Scientist: Which surface of the target, a TusA-related sulfurtransferase, does this nanobody cover? Here are the sequences.

Target: MSPESPEPTEPPDQPEPPVVDARGLRCPLPVIRLAQAAKDLPAGALVEVWATDPAARADVPAWCRMRGHELVATTELDQGTDGAHTAYRVRLGG

Starting nanobody: EVQLVESGGGLVQAGGSLRLSCAASGSIFSKSDLGWYRQAPGKQRVVVASIFDDGFAMYSNSVKGRFTISRDNAKNTVYLQMNSLKPEDTAVYYCWLDDENYNFYWGQGTQVTVSS

This is the structural model for those sequences.
């Protein structure tokens, strides 16, 4: 057993946000499922939705604007088996 | 099973107005999220407007300021007031309902045609 401290495998203060997997769901479902997940989370929490329907590019920012949430990142992902999708990361407001 | 029946579509000249209605059967309406999407021939469906169970509404950028969604829980009915209509608004409009258990329903659609 090695006594040397291995490098940390992941940052200690970077929690993985809950992920709402809405890939393959068509409008309006990605934003609806995101909104439902948000009901269980406190203000300041992060939540992420994964969507393939291009309507989510308009729907998620609109929902954030109207609810007082912040869209903190939009990431285009190409996942081989799962194909391309977009991840929308949101910080919930109060 | 929830049934949704749209009405109020038709032919209207550009700049005109229409009011769409969607009546829902069943007792789940007041706890459901509702909305409208539209689909033009050969195109993907796109969200027009949504209204959540708490009455909070959101709109696509293409209709914001021109369309208003509202709900009447006593009548189990969701409405879409469509003002300043443009030929680009021509589509079949579908209402939808998503209940508290994630069961999703949509209607048969109503045609809206906006002539130039």
């Amino acid at each position: 057993m090695s006594p040397e401290s291995p490098e940390p495998t992941e940052p200690p203060d970077q929690p993985e946000p809950p992920v709402v997997d809405a890939r393959g769901l068509r409008c309006p479902l990605p934003v609806i499922r995101l909104a439902q997940a948000a009901k269980d989370l406190p203000a300041g929490a992060l939540v992420e939705v994964w969507a393939t329907d291009p309507a989510a590019r308009a729907d998620v920012p609109a929902w954030c604007r109207m609810r007082g949430h912040e869209l903190v990142a939009t990431t285009e992902l190409d996942q081989g088996t799962d194909g391309a999708h977009t991840a929308y990361r949101v910080r919930l407001g109060g | 099973e929830v049934q949704l029946v749209e009405s109020g579509g038709g032919l209207v000249q550009a700049g005109g107005s229409l009011r769409l209605s969607c009546a829902a059967s069943g007792s789940i309406f007041s706890k459901s999220d509702l909305g409208w999407y539209r689909q033009a021939p050969g195109k993907q469906r796109v969200v027009v407007a949504s209204i959540f169970d708490d009455g909070f509404a959101m709109y696509s950028n293409s209709v914001k300021g021109r369309f208003t969604i509202s709900r009447d829980n006593a009548k189990n009915t969701v409405y879409l007031q469509m003002n300043s209509l443009k030929p680009e608004d021509t589509a079949v409009y579908y209402c939808w309902l998503d209940d508290e258990n994630y069961n999703f329903y949509w209607g048969q659609g109503t045609q809206v045609t906006v002539s130039s």

Colleague: A mostly helical face. On the target, loop residues C27 and P28 lead into one helical stretch from L29 to K39, and another runs from D59 to R67. Numbering is sequential along each chain, with no antibody scheme. All structures and binding effects here are computed predictions, not laboratory measurements.

Scientist: With the starting design as the baseline, would the F104Y mutant bind less well?

Colleague: Yes, it is predicted to bind less well. F104, in CDR3, rests against the target's P28 and L29, while the mutant has no reliable pose. The added hydroxyl may fit poorly beside those nonpolar residues.

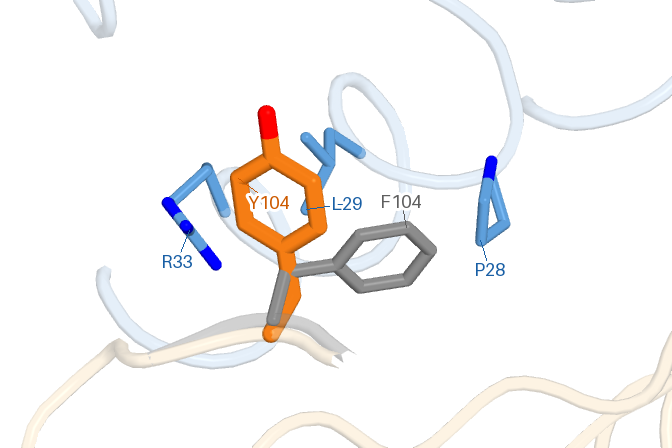
F104Y superposed on the baseline pose near target P28, L29 and R33, with the old side chain gray, the new one orange and target residues blue. The close-ups each come from a single predicted structure, whose polar contacts are dashed; some don't hold up in repeat predictions, and the text doesn't count them.

Scientist: True or false: D33K strengthens binding.

Colleague: False; predicted binding gets weaker. D33, in CDR1, only grazes the target's Q36, and with lysine the complex is uncertain. A long, positive side chain may be unwelcome near a helix bearing the target's R33 and K39.

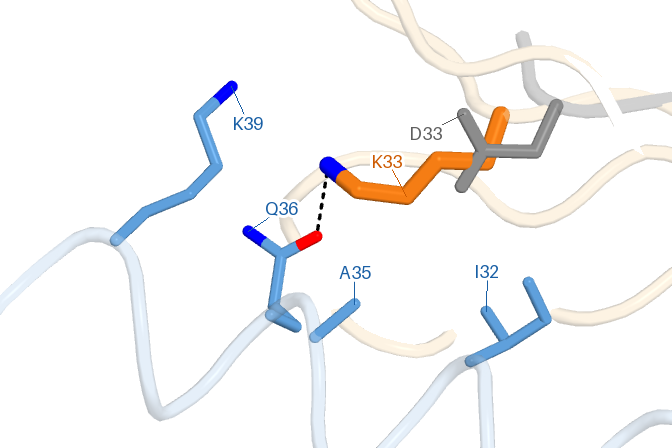
D33K with target I32, A35, Q36 and K39.

Scientist: How does F52S bind compared with the baseline?

Colleague: More weakly, by prediction. F52, in CDR2, makes only light contact with the target's A35, W63 and R67, yet serine leaves no dependable pose. Perhaps the ring fills space between the helices that a small polar group cannot.

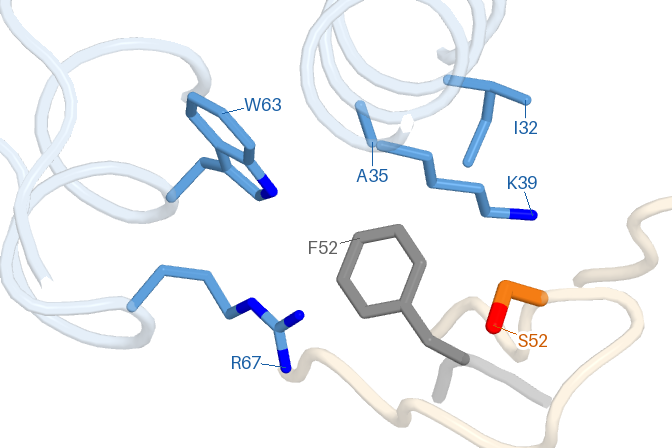
F52S with target I32, A35, K39, W63 and R67.

Scientist: Would you expect F52V to help the binder engage?

Colleague: No, it is expected to hinder engagement, again without a settled pose. Valine is nonpolar but short and branched, so this position seems to need reach as well as hydrophobicity.

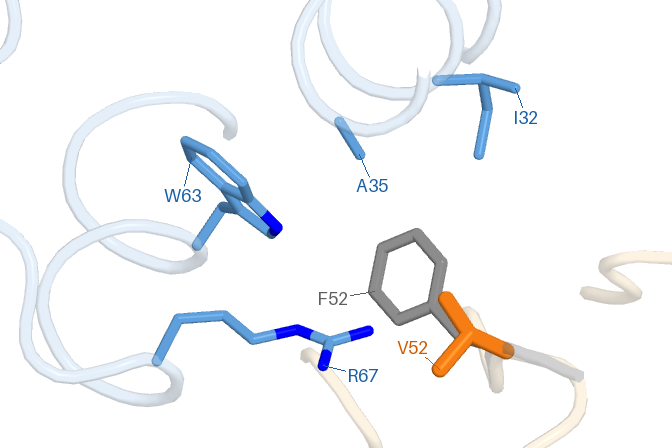
F52V superposed on the baseline pose near target I32, A35, W63 and R67.

Scientist: Does binding get worse or better with D54N/Y59L/Y102F?

Colleague: Worse, most likely, and the modelled pose is unreliable. In CDR2, D54 forms a salt bridge with the target's R67, and Y59 brushes its A62 and R65. In CDR3, Y102 lies against the target's R33 and Q36, with a backbone hydrogen bond to that arginine. Losing the charge pair could matter, but the three mutations cannot be separated.

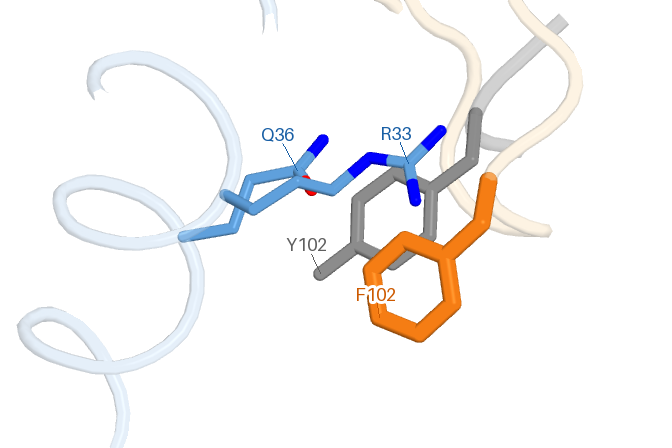
Y102F with target R33 and Q36.

Scientist: Would M58R bind less well than the baseline?

Colleague: Yes, far less well in the prediction, with no convincing pose. M58, in CDR2, nestles against the target's V31, W63 and M66. Arginine would put a charge into that hydrophobic patch, which is probably costly.

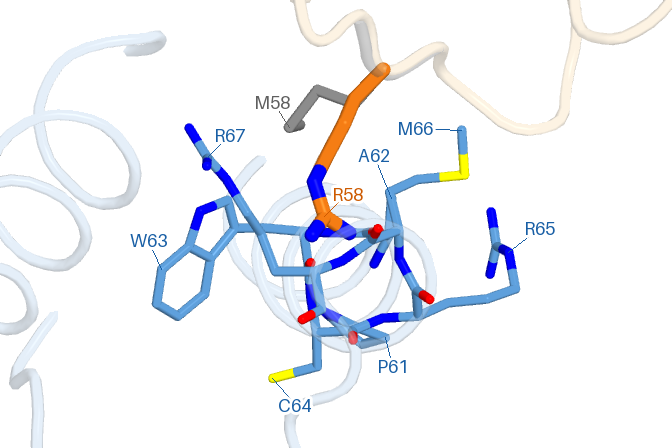
M58R superposed on the baseline pose beside target residues P61 through R67.

Scientist: True or false: W96L improves binding.

Colleague: False; computed binding is much weaker. W96, in CDR3, covers the target's P28 and I32, and the leucine mutant cannot be placed with confidence. Leucine is also hydrophobic, but presumably too small to replace the broad indole ring.

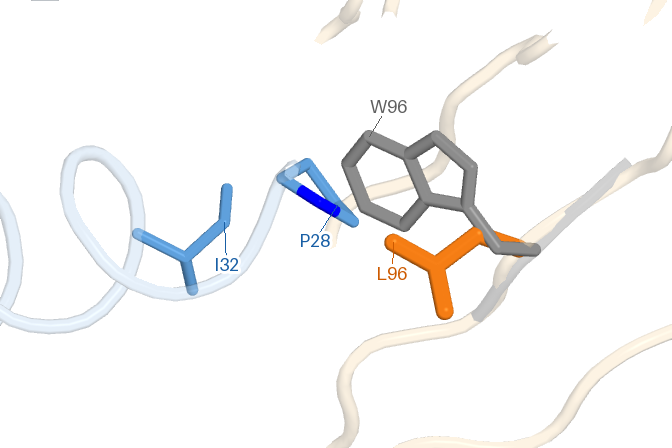
W96L superposed on the baseline pose near target P28 and I32.

Scientist: Describe how L34V/D54N/M58L compares with the baseline.

Colleague: It is predicted to bind more weakly, and its pose is doubtful. L34, in CDR1, has no consistent target contact. The other mutations remove the charge facing the target's R67 and put a branched side chain against its V31, W63 and M66. Any of the three could be responsible.

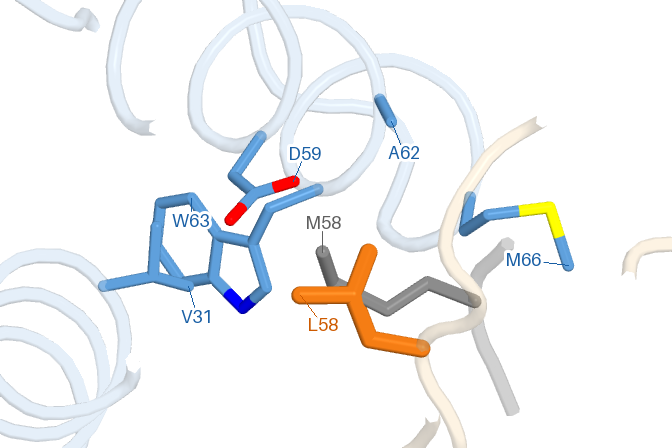
M58L with target V31, D59, A62, W63 and M66.

Scientist: Should D33S help engagement?

Colleague: Yes, it is predicted to help, and it becomes the baseline. Where aspartate skimmed the target's Q36, serine sits against its I32, and the binder's D98 gains contact with target L29. In the framework, R45 and V47 lose contact with target C27 and D59 respectively, and K64 no longer lies near the like-charged target R65. A small, neutral residue may let the binder settle closer to the helix.

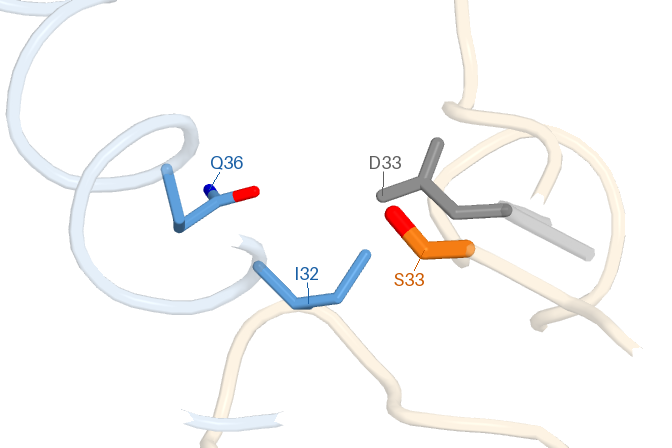
D33S with target I32 and Q36.

Scientist: From there, is binding worse or better with S33L?

Colleague: Much worse, the prediction says. Serine's contact with the target's I32 gives way to an uncertain complex. Leucine might seem a natural partner for isoleucine, but this result and the lysine one suggest there is little room.

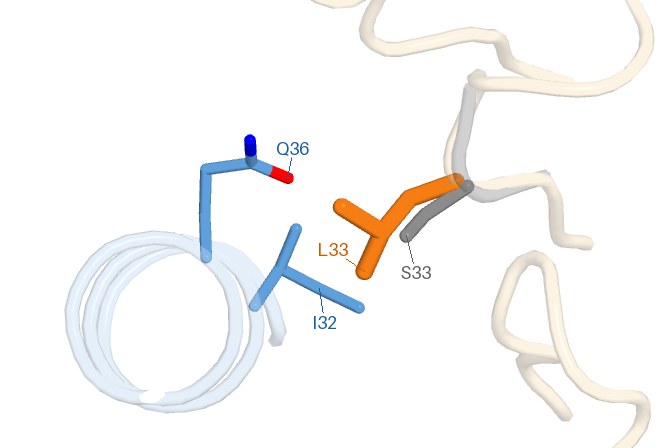
S33L superposed on the baseline pose near target I32 and Q36.

Scientist: Would Y102P bind less well?

Colleague: Yes, far less well as modelled, with no trustworthy pose. Y102 offers the target's R33 a backbone hydrogen bond and lies against both it and Q36. Proline has little reach and constrains the backbone, so it may distort CDR3 as well as giving up those contacts.

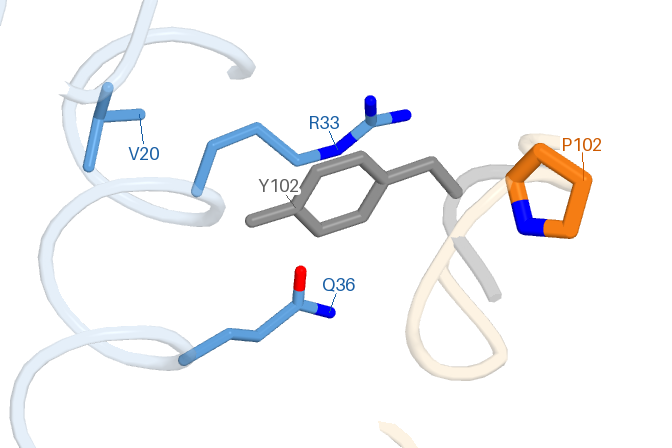
Y102P with target V20, R33 and Q36.

Scientist: True or false: D98Y strengthens binding.

Colleague: False; predicted binding weakens. D98, in CDR3, already touches the target's L29, I32 and R33, and forms a salt bridge with the last. Tyrosine touches the same three but trades the bridge for a hydrogen bond. The binder's D99 gains a backbone hydrogen bond to target Q36, and its R45 leaves the like-charged target R26, but Y102 loses its backbone bond to target R33. Weaker pairing with that arginine may outweigh the gains.

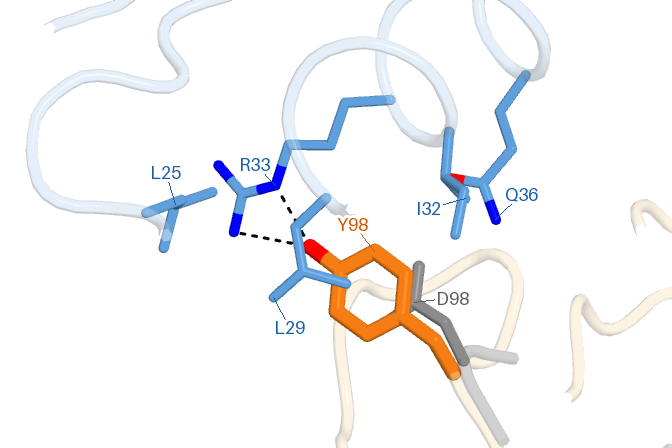
D98Y with target L25, L29, I32, R33 and Q36.

Scientist: How does F56Y/Y102Q/F104D compare with the baseline?

Colleague: It is predicted to bind far more tightly, and all three mutations carry forward. In CDR2, Y56 keeps phenylalanine's packing on the target's W63, M66 and R67 and adds a hydrogen bond to the W63 backbone. Q102 still touches target R33, with a hydrogen bond replacing the earlier backbone one. D104 gives up phenylalanine's contact with target L29 and finds no steady partner.

Scientist: What changes around them?

Colleague: The binder's M58 gains contact with target P28, and W96 with L29. Its F52 loses target W63, D98 loses target L29, and R45 moves away from target R26. The new hydrogen bonds plausibly help, but no single mutation can take the credit.

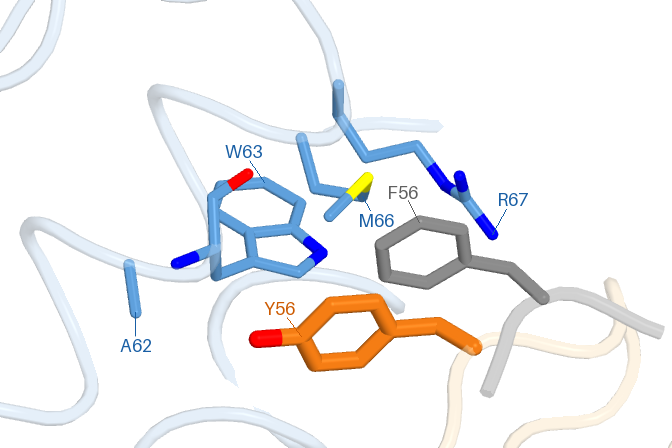
F56Y with target A62, W63, M66 and R67.

Scientist: Would you expect E100P to help?

Colleague: No, predicted engagement seems unaffected, so the baseline keeps E100. Glutamate and proline alike only skim the target's Q36, which suggests this CDR3 side chain contributes little.

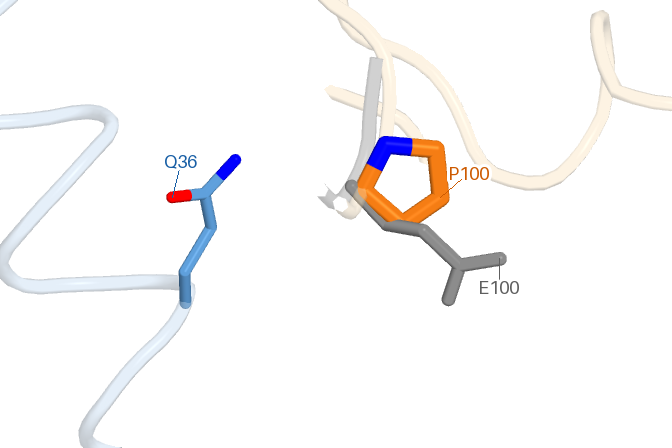
E100P with target Q36.

Scientist: Does F52Y make binding worse or better?

Colleague: Much worse, by prediction. F52 now packs against the target's V31, I32 and A35. Tyrosine keeps these and adds W63, but elsewhere the binder loses the Y56 hydrogen bond to target W63, the Q102 bond to target R33 and the M58 contact with target P28. Accommodating the hydroxyl in this nonpolar spot may shift the whole interface.

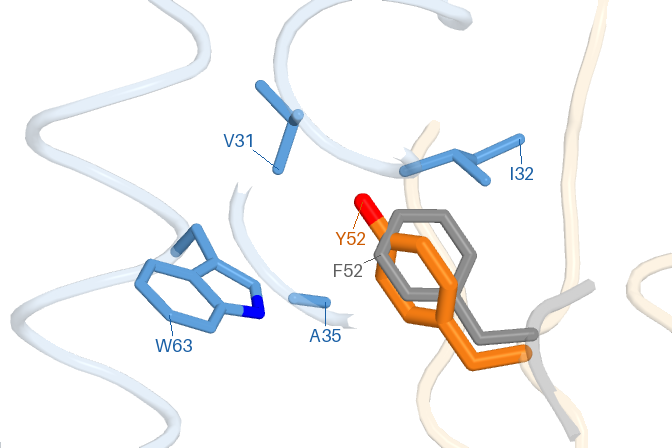
F52Y with target V31, I32, A35 and W63.

Scientist: Would S33R/Y56D/E100A bind less well than the baseline?

Colleague: Yes, it is expected to bind far less well, and no clear pose emerges. Arginine replaces the small serine beside the target's I32, and aspartate removes the ring lying on its W63, M66 and R67. E100 hardly touches the target, so the first two are likelier causes, though neither is isolated.

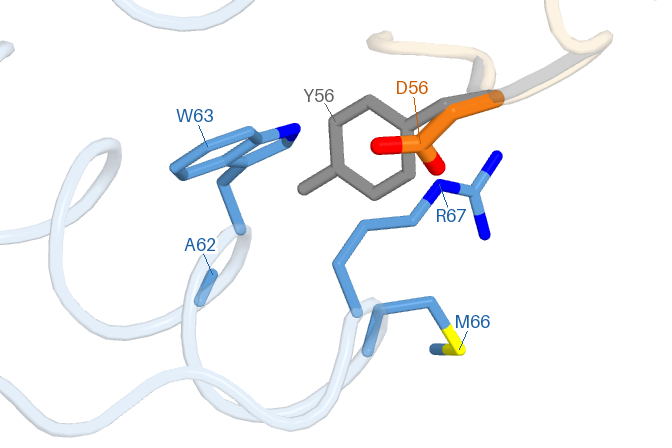
Y56D superposed on the baseline pose near target A62, W63, M66 and R67.

Scientist: True or false: on the present baseline, D98Y strengthens binding.

Colleague: True, predicted binding improves, and Y98 joins the baseline. Here D98 offers only its salt bridge to the target's R33. Tyrosine hydrogen-bonds to that arginine and adds packing on target L29 and I32, while the binder's D99 again gains a backbone bond to target Q36. The reversal probably reflects context: the packing is now a real gain, and position 102 loses no hydrogen bond.

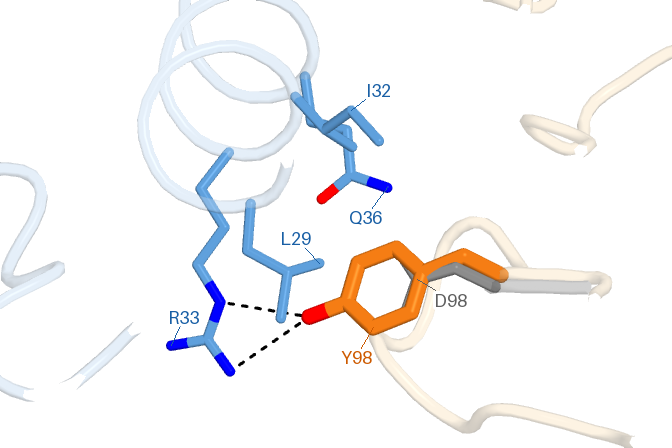
D98Y with target L29, I32, R33 and Q36.

Scientist: Describe how F52M binds compared with that baseline.

Colleague: About the same in the prediction, so F52 stays. Methionine keeps contact with the target's I32 and A35 and exchanges V31 for W63. A long, flexible, nonpolar side chain apparently fills this space as well as the ring does.

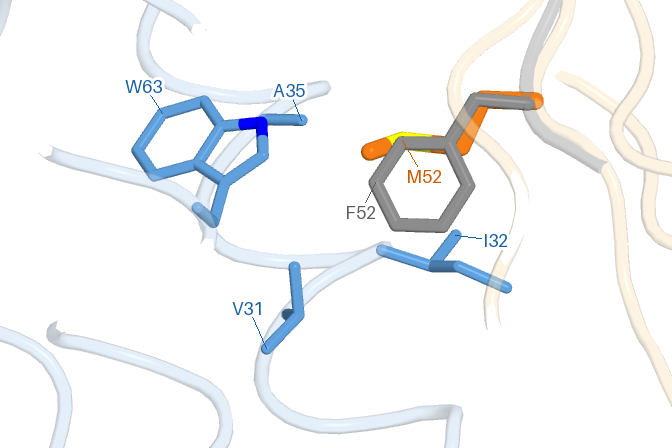
F52M with target V31, I32, A35 and W63.

Scientist: Would D54N alone help engagement?

Colleague: No, it is predicted to hinder it greatly. The salt bridge to the target's R67 dwindles to a glancing contact, and the binder's Y56 stops packing on that arginine too. Asparagine is nearly the same size as aspartate, so the charge seems essential, perhaps also holding the arginine against the ring. This may contribute to both earlier results involving D54N.

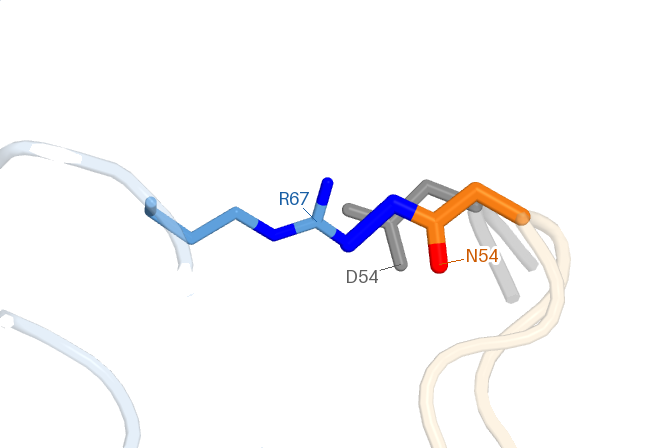
D54N with target R67.

Scientist: Which design comes out best overall?

Colleague: The one carrying D33S/F56Y/D98Y/Y102Q/F104D. It is predicted to bind far better than the starting nanobody, with a confidently modelled interface.

Final nanobody: EVQLVESGGGLVQAGGSLRLSCAASGSIFSKSSLGWYRQAPGKQRVVVASIFDDGYAMYSNSVKGRFTISRDNAKNTVYLQMNSLKPEDTAVYYCWLYDENQNDYWGQGTQVTVSS

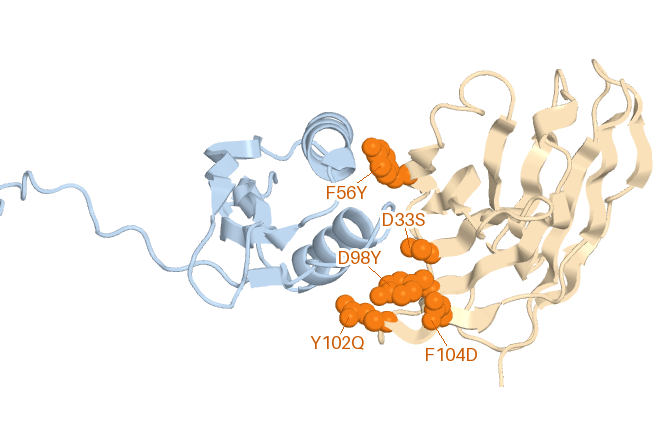
The whole final complex, with the target pale blue, the binder pale orange and side chains that differ from the start as orange spheres.

Scientist: So what does this target want from a binder?

Colleague: The predictions favor a nonpolar center with polar partners around it. The binder's broad W96 covers target P28, L29 and I32, and its M58 meets target P28, V31 and D59. Binder position 52 needs a sizeable nonpolar residue, phenylalanine or methionine, against target I32 and A35, while position 33 does best with a small, neutral serine.

Around that center, they favor a negative charge at binder position 54 for target R67; D53 also pairs with target K39, though no mutant probes it. The binder's Y56 and Y98 combine packing with hydrogen bonds, to the target's W63 backbone and R33 respectively, and its Q102 bonds to target R33 and Q36. Y56, Q102 and D104 are supported only as a set, and Y98 helps only with that set present.

The predictions argue against long side chains at binder position 33, small residues or tyrosine at 52, losing the charge at 54, arginine at 58, shrinking 96 to leucine and proline at 102.